Side-chain changes in a minibinder against a PqqD family protein

The target was a PqqD family protein from Lachnospiraceae, possibly a single domain of it, and the binder was an 87-residue miniprotein. All structures and binding outcomes described here were computer predictions, not measurements.

Target sequence: MRLKKEFMIREVAGQDVIVATGKEAMKYNGLLTVSPVGRFLLENYQNTQGIAELIQMVLDEFEVDRETAEKDTVGFTNTMLEHGFIEMDDPEKGW

Starting binder sequence: SPRSRFSRRIDAEPSPGAPPGAIASMRLIPLDPPGLRAQARFIEVGARVDALRRRGDPVPDDLLRAARRAHRDLARALRRGRRRLAQ

The two are predicted to dock like this:
Amino acid sequence: MRLKKEFMIREVAGQDVIVATGKEAMKYNGLLTVSPVGRFLLENYQNTQGIAELIQMVLDEFEVDRETAEKDTVGFTNTMLEHGFIEMDDPEKGW
Amino acid sequence: SPRSRFSRRIDAEPSPGAPPGAIASMRLIPLDPPGLRAQARFIEVGARVDALRRRGDPVPDDLLRAARRAHRDLARALRRGRRRLAQ
């Protein structure tokens, strides 16, 4: 999985944000703010072989229990896929 | 540095006893028309700065000033949007 090239992560006023460019910018009348864990996930989708490894990276980086890390990593990832912010590494294969 | 990396294992919200709210979240903060224009300038100027830096070229002072101005304008717009959502 990877963040699509139409999006970038920046810091604005102490807040991490997803910034949409091109035609994606026309879909959003605002800034998409993300939590520190959300930014960490977006930065690391392409650095992992799957969700289980990504969850372990969250546990290694943040002080959080496993149940919370699992629930939130899966939930956030589903949200990113639903909004079209991230894509699978092999787009020629089904999701 | 190791201390920078150690700082990243910070008091991210999920301390023991934290509320059941999500630690990984996204929220849309609406921008007014001046804010949307600031966002467009922020994206445009930022891309030009990034391209120069990738080539190892110096960034002109007027471009850096434009980038800082766009950032400030966007930060103000973000604060306005957050206030509107709080109401």

The site on the target centred on a strand running from Gly30 to Val34. On one side lay helices bearing Val37, Asp72, Phe76 and Met80, and on the other lay strands bearing Arg10, Val12 and Val19. The starting binder paired its own strand with the central one, set the preceding loop against the target's helices, and laid two helices over the other side. Each mutant was made from the working design, the best so far, and compared with it.

1. The form with isoleucine 23 to tyrosine, alanine 24 to lysine and aspartate 50 to tyrosine was predicted to grip the target far less tightly. No reliable pose emerged. Binder Ile23 and Ala24 had rested against target Val37 and its neighbours, while binder Asp50 had formed a salt bridge with target Arg10. Tyrosine cannot supply that negative charge, but any of the changes could have contributed.

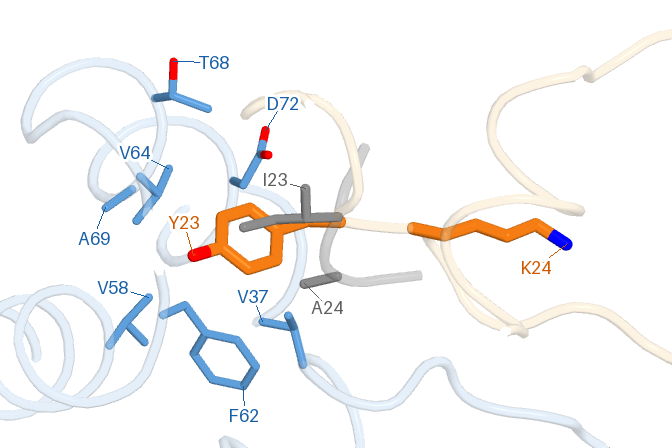
Isoleucine 23 to tyrosine and alanine 24 to lysine near target Val37, Val64 and Asp72, with old side chains gray, new ones orange and target residues blue. Only one of the repeated predictions is pictured each time, with dashes for its possible hydrogen bonds; only those that persist from model to model count as bonds in the text.

2. In silico, isoleucine 29 to alanine with arginine 82 to lysine lowered affinity. Binder residue 29 kept its backbone hydrogen bond to target Leu31, and residue 82 remained peripheral. However, binder Leu31 lost its backbone bond to target Asn29. Alanine favours strands less than isoleucine does, which may have loosened the end of the pairing.

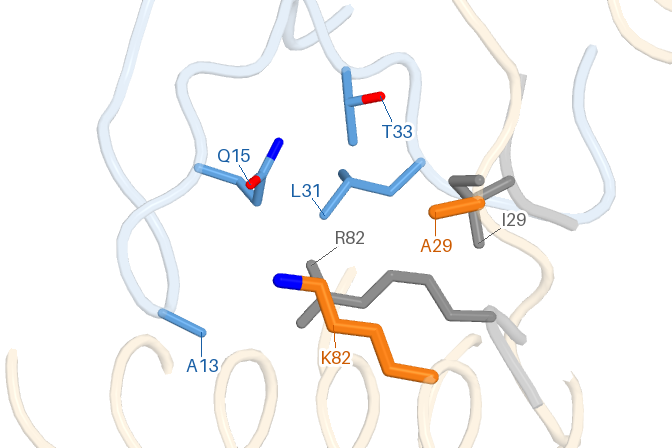
Isoleucine 29 to alanine and arginine 82 to lysine, with target Ala13, Gln15, Leu31 and Thr33.

3. Following leucine 28 to arginine, isoleucine 29 to methionine and arginine 79 to glutamate, the binder was expected to bind less tightly. Its Arg28 bonded to the backbone of target Asn29 but gave up leucine's packing on target Gly30. Binder Met29 added contact with target Leu31, and Glu79 made no lasting contact. As in mutant 2, replacing Ile29 coincided with loss of the bond between binder Leu31 and target Asn29.

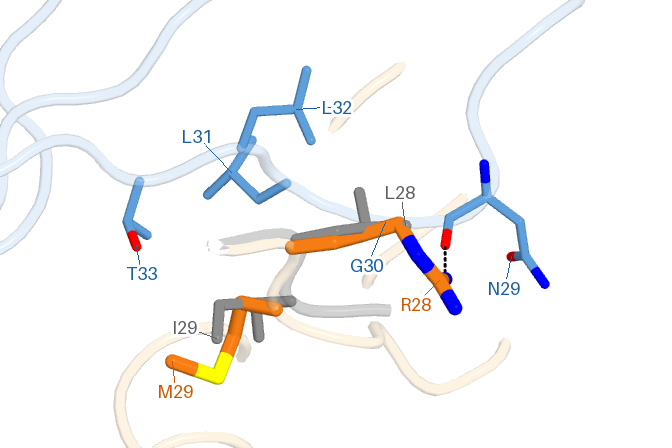
Leucine 28 to arginine and isoleucine 29 to methionine beside target Asn29 through Thr33.

4. The form with alanine 22 to arginine and alanine 24 to serine was modelled as gripping about as tightly, and was not kept. Binder Arg22 formed a salt bridge with target Asp72, and Ser24 hydrogen-bonded to the same residue. Meanwhile, binder Met26 lost contact with target Val34 and His83. New polar bonds must compete with water and often bring little net gain.

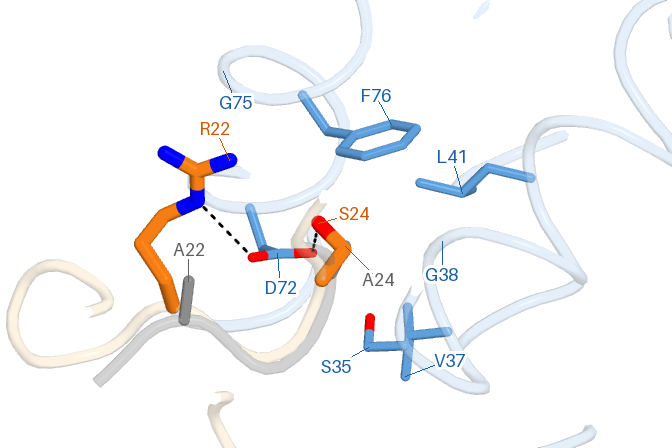
Alanine 22 to arginine and alanine 24 to serine near target Val37, Asp72 and Phe76.

5. In silico, proline 14 to asparagine with serine 25 to proline lowered affinity sharply. The model could not place the binder with confidence. Its Pro14 had made no stable contact, whereas Ser25 had been hydrogen-bonded through its backbone to target Ser35. Proline has no amide hydrogen to donate, making position 25 the likelier cause.

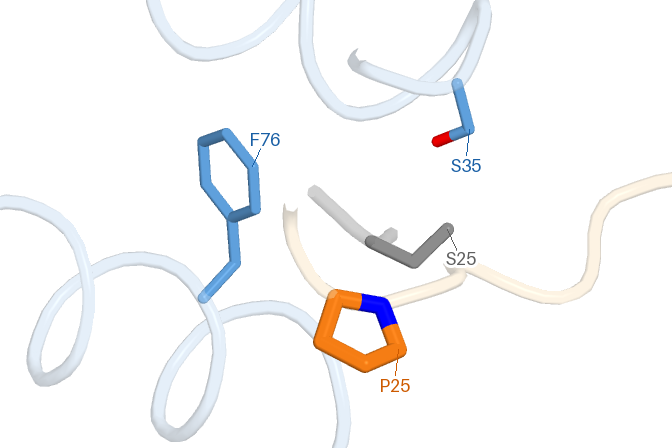
Serine 25 to proline, with target Ser35 and Phe76.

6. Following arginine 8 to asparagine, leucine 31 to valine and leucine 36 to isoleucine, predicted binding weakened. Binder Val31 still lay against target Gly30 and Leu31 but lacked the backbone bond to target Asn29, which binder Ile36 now only grazed. Residue 8 lost a marginal contact. Branching close to the backbone may have suited this corner less well than leucine's shape.

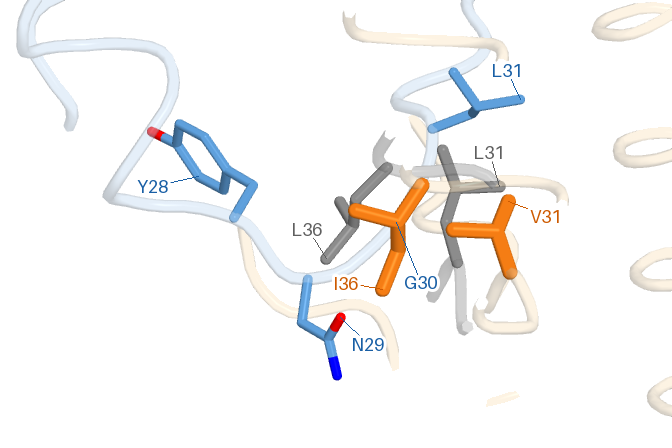
Leucine 31 to valine and leucine 36 to isoleucine beside target Tyr28 through Leu31.

7. The form with arginine 9 to asparagine and serine 25 to leucine was predicted to grip less tightly. Binder Asn9 lost arginine's contacts with target Asp60 and Glu61. Binder Leu25 reached target Val37, Asp72 and Phe76, while binder Ile23 lost its hold on target Ser35, Val37 and Val64. The larger side chain seemed to displace its neighbour from the site.

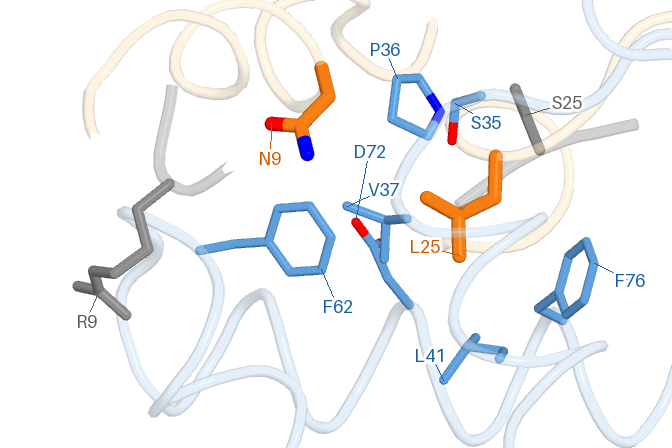
Serine 25 to leucine and arginine 9 to asparagine, with target Ser35, Val37, Phe62 and Phe76.

8. In silico, arginine 9 to proline, proline 14 to valine and leucine 78 to asparagine lowered affinity. Binder residue 9 left the interface, and residue 14 stayed outside it. Binder Leu78 had covered target Val12, Gln15 and Leu31, but asparagine reached only Leu31. A short polar side chain was plausibly a poor cover for this largely nonpolar patch.

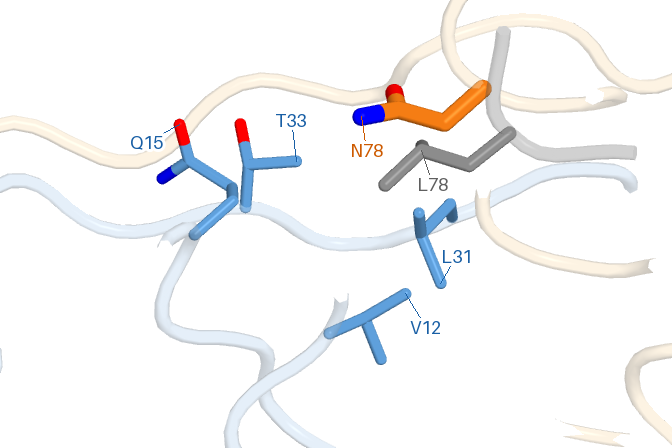
Leucine 78 to asparagine near target Val12, Gln15 and Leu31.

9. Following proline 16 to leucine and arginine 48 to glutamine, the binder was expected to bind more tightly, and it became the working design. Its Leu16 settled against target Phe85, where proline had made no lasting contact, and its His71 gained target Val12. Residue 48 stayed clear of the target. The added hydrophobic contact was a plausible source of the gain, although binder Met26 lost some packing.

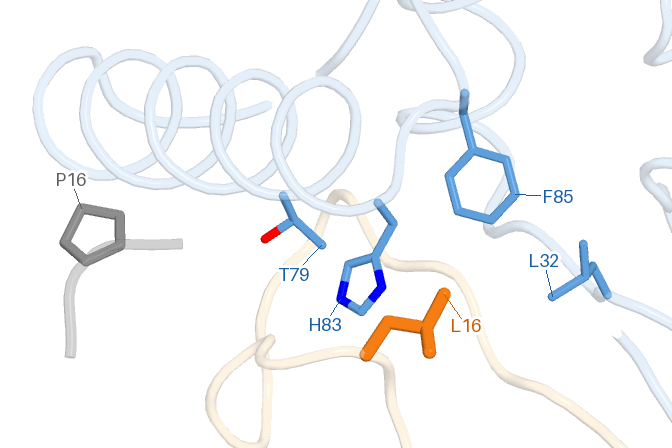
Proline 16 to leucine near target Leu32, His83 and Phe85, with the old binder laid onto the new pose.

10. The form with methionine 26 to glutamine, isoleucine 43 to glutamate and leucine 78 to arginine was predicted to grip far less tightly. It yielded no dependable pose. Binder Met26 had sat among target Ile18, Leu32, Met80 and Phe85, binder Ile43 on target Val19 and Thr21, and binder Leu78 on target Gln15 and Leu31. Burying polar or charged groups at these sites was probably costly.

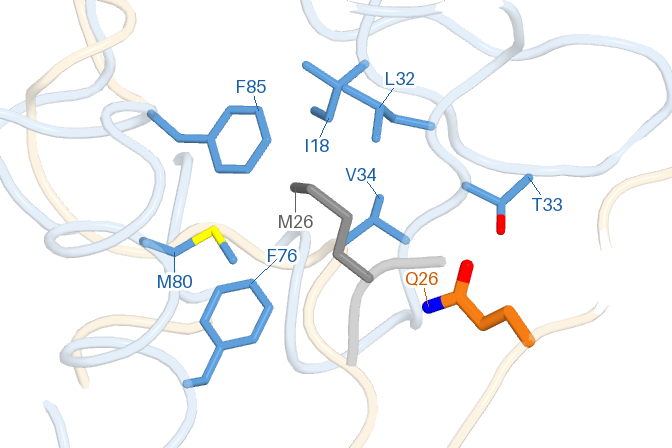
Methionine 26 to glutamine among target Ile18, Leu32, Met80 and Phe85, with the mutant laid onto the earlier pose.

11. In silico, isoleucine 23 to lysine, alanine 24 to leucine and proline 30 to threonine left affinity about the same, so the working design stood. The pose shifted and binder residues 23 and 24 lost their contacts, while residue 30 remained marginal. Binder Phe6 now met target Val37, and both binder helices gained packing. These gains may have compensated, suggesting that the loop's original placement was not essential.

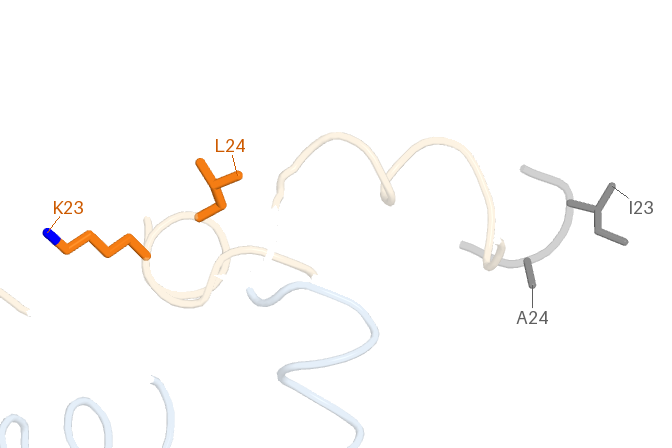
Alanine 24 to leucine and isoleucine 23 to lysine, with the old binder laid onto the new pose and no target residue close enough to draw.

12. Following alanine 22 to serine, serine 25 to threonine and arginine 27 to glutamine, predicted binding tightened, and all were carried forward. Binder Thr25 and Gln27 kept the backbone bonds to target Ser35 and Thr33, and Ser22 only brushed target Asp72. Binder His71 gained a bond to the backbone of target Ala13, while Gln39 lost one to target Gly30. Threonine favours an extended backbone, but the contacts did not explain the gain.

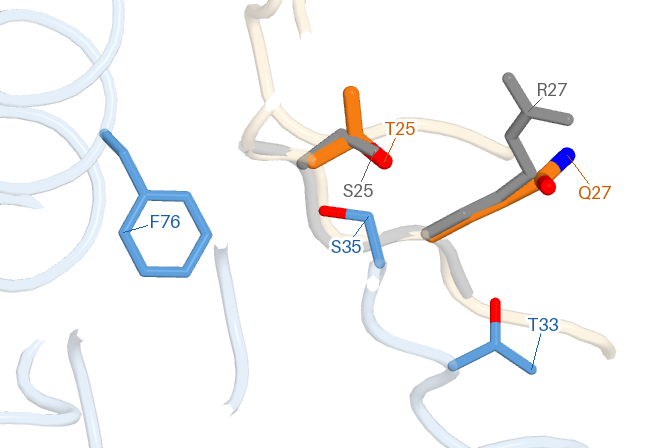
Serine 25 to threonine and arginine 27 to glutamine, with target Thr33, Ser35 and Phe76.

13. The form with isoleucine 23 to lysine, methionine 26 to valine and leucine 28 to tryptophan was modelled as gripping far less tightly. The pose moved. Binder Lys23 lost target Val37, Val64 and Thr68, the shorter Val26 missed target Ile18 and Phe85, and Trp28 spread across target Tyr28 through Leu32. Because Lys23 had been tolerated in mutant 11, the strand changes were the stronger suspects.

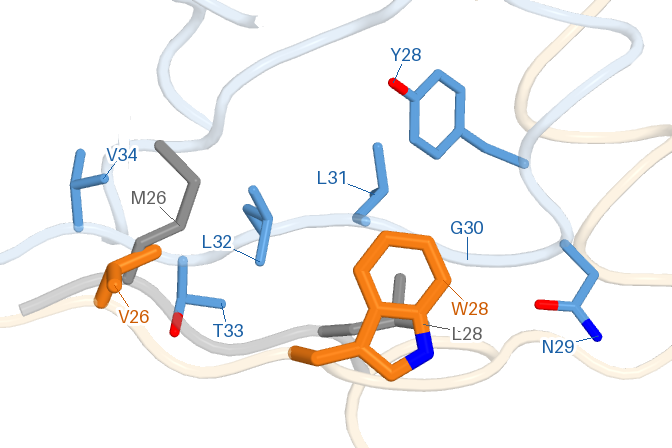
Methionine 26 to valine and leucine 28 to tryptophan along target Tyr28 through Val34.

14. In silico, glutamine 27 to arginine, leucine 31 to methionine and glutamine 39 to asparagine lowered affinity. Binder Met31 reproduced leucine's contacts. Binder Arg27, a return to the starting residue, kept only part of the hydrogen bonding to target Thr33. Binder Asn39 no longer touched target Val19, suggesting that this position needed a longer reach.

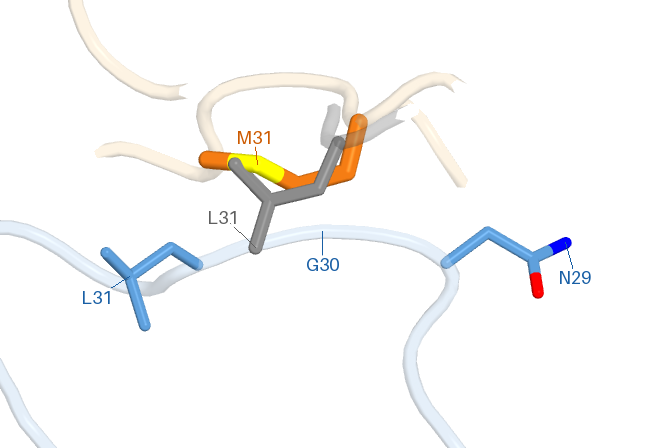
Leucine 31 to methionine beside target Asn29, Gly30 and Leu31.

15. Following aspartate 50 to isoleucine and leucine 74 to tryptophan, the binder was expected to bind far less tightly. The salt bridge to target Arg10 disappeared. Binder Trp74 added target Val19 to leucine's contacts with target Val12 and Leu31, but binder Phe42 lost target Arg10 and Val12. The missing charge, crowding by the large ring, or both could have been responsible.

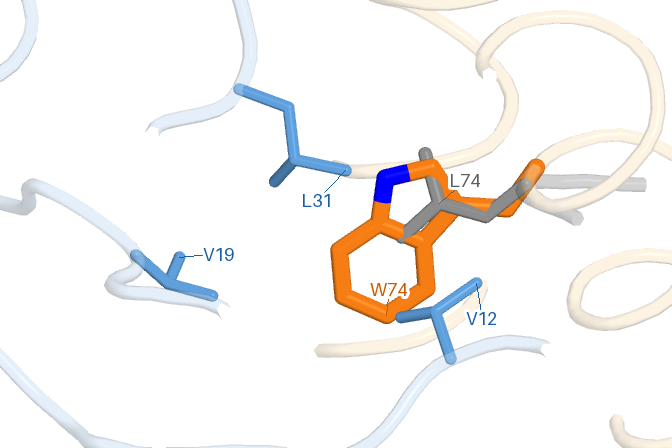
Leucine 74 to tryptophan against target Val12, Val19 and Leu31.

16. The form with methionine 26 to tryptophan and leucine 31 to aspartate was predicted to grip far less tightly. Binder Trp26 traded target Ile18 and Phe85 for Phe76, Thr79 and His83, and binder Leu16 also lost target Phe85. The rigid ring apparently could not fit where methionine had. Binder Asp31 kept its backbone bond but stopped packing on target Leu31, a poor partner for a charge.

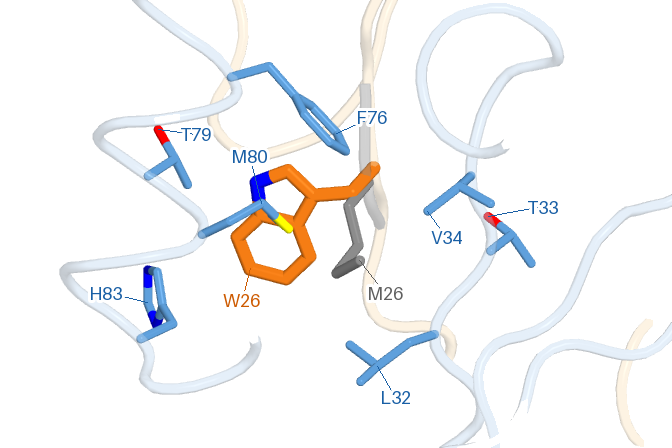
Methionine 26 to tryptophan among target Leu32, Phe76, Thr79, Met80 and His83.

17. In silico, glutamine 39 to arginine with arginine 82 to methionine raised affinity, and this mutant became the working design. Binder Gln39 had simply rested on target Val19. Arginine also lay along target Leu31 and hydrogen-bonded to the backbone of target Ala25, Tyr28 and Gly30. Its long stem and hydrogen-donating tip suited a nonpolar approach ending in backbone carbonyls, which probably drove the gain. Binder Met82 still packed on target Gln15, without arginine's hydrogen bond.

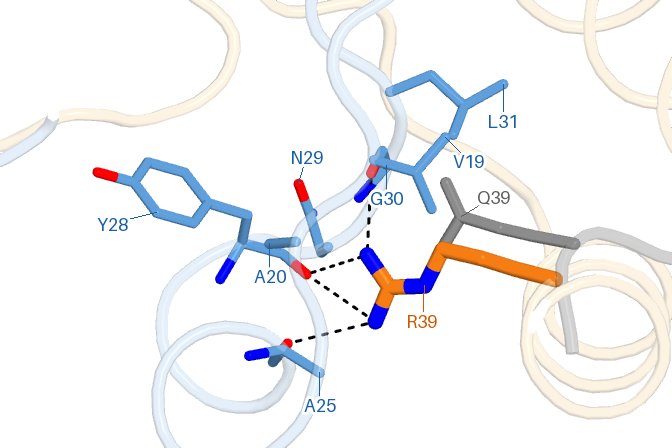
Glutamine 39 to arginine, with target Val19, Ala25, Tyr28, Gly30 and Leu31.

18. Following serine 22 to glycine, threonine 25 to proline and glutamine 27 to aspartate, predicted binding weakened, and the mutant was dropped. Binder Asp27 kept its bonds to target Thr33, and Gly22 made no stable contact. Binder Pro25 touched target Phe76 but lost the backbone bonds to target Ser35. The pose shifted, and binder Leu16 and Ile23 lost contacts. As in mutant 5, proline was the likely cause.

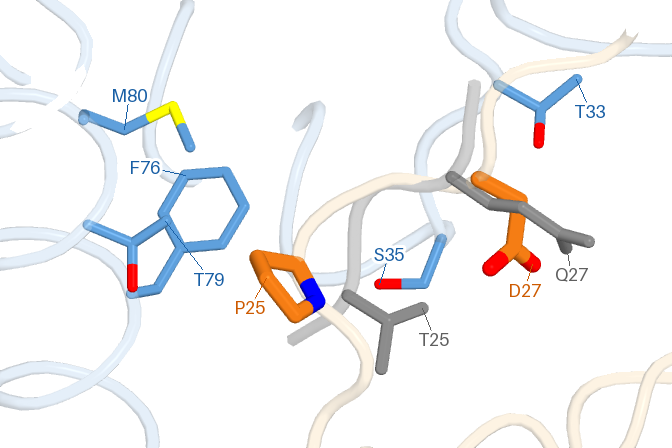
Threonine 25 to proline and glutamine 27 to aspartate, with target Thr33, Ser35 and Phe76.

The best design overall was mutant 17, which also carried the changes from mutants 9 and 12. It had a confidently modelled interface and was predicted to bind far more tightly than the starting binder.

Final binder sequence: SPRSRFSRRIDAEPSLGAPPGSIATMQLIPLDPPGLRARARFIEVGAQVDALRRRGDPVPDDLLRAARRAHRDLARALRRGMRRLAQ

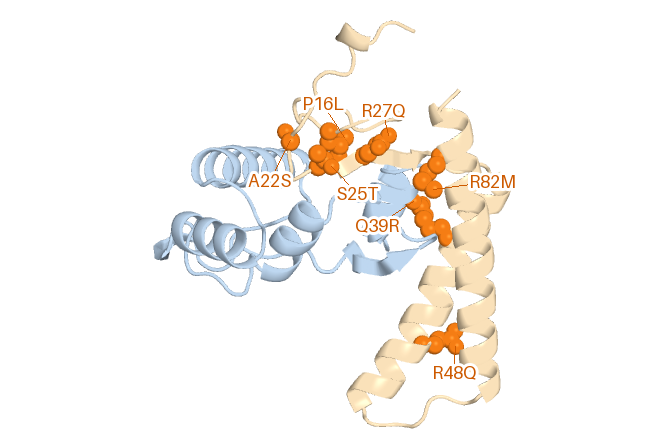
The whole final complex, with the target pale blue, the binder pale orange and side chains that differ from the start as orange spheres.

Because changes always came in groups, the lessons for single positions remained inferences. The predictions favoured unbroken backbone pairing from binder positions 25, 27, 29 and 31 to target Ser35, Thr33, Leu31 and Asn29. The best design held Thr25, Gln27, Ile29 and Leu31 there, and mutants with proline or leucine at 25 fared worse. Between these positions, the predictions favoured medium-sized hydrophobic side chains: Met26 among target Leu32, Val34, Met80 and Phe85, and Leu28 over target Gly30 and Leu32. Every mutant that replaced Met26 fared far worse, whether the substitute was polar, shorter or bulkier.

Around the strand, the predictions favoured binder Leu16 against target Phe85, and binder Ile43, Leu74 and Leu78 over the patch formed by target Val12, Val19 and Leu31. They favoured charge where it had a specific partner, with binder Arg39 reaching the target's backbone carbonyls and binder Asp50 facing target Arg10. Binder positions 22 to 24 tolerated more variety. Overall, they argued against interrupting the strand, putting polar groups on the nonpolar patches, or adding bulk where it displaced existing contacts.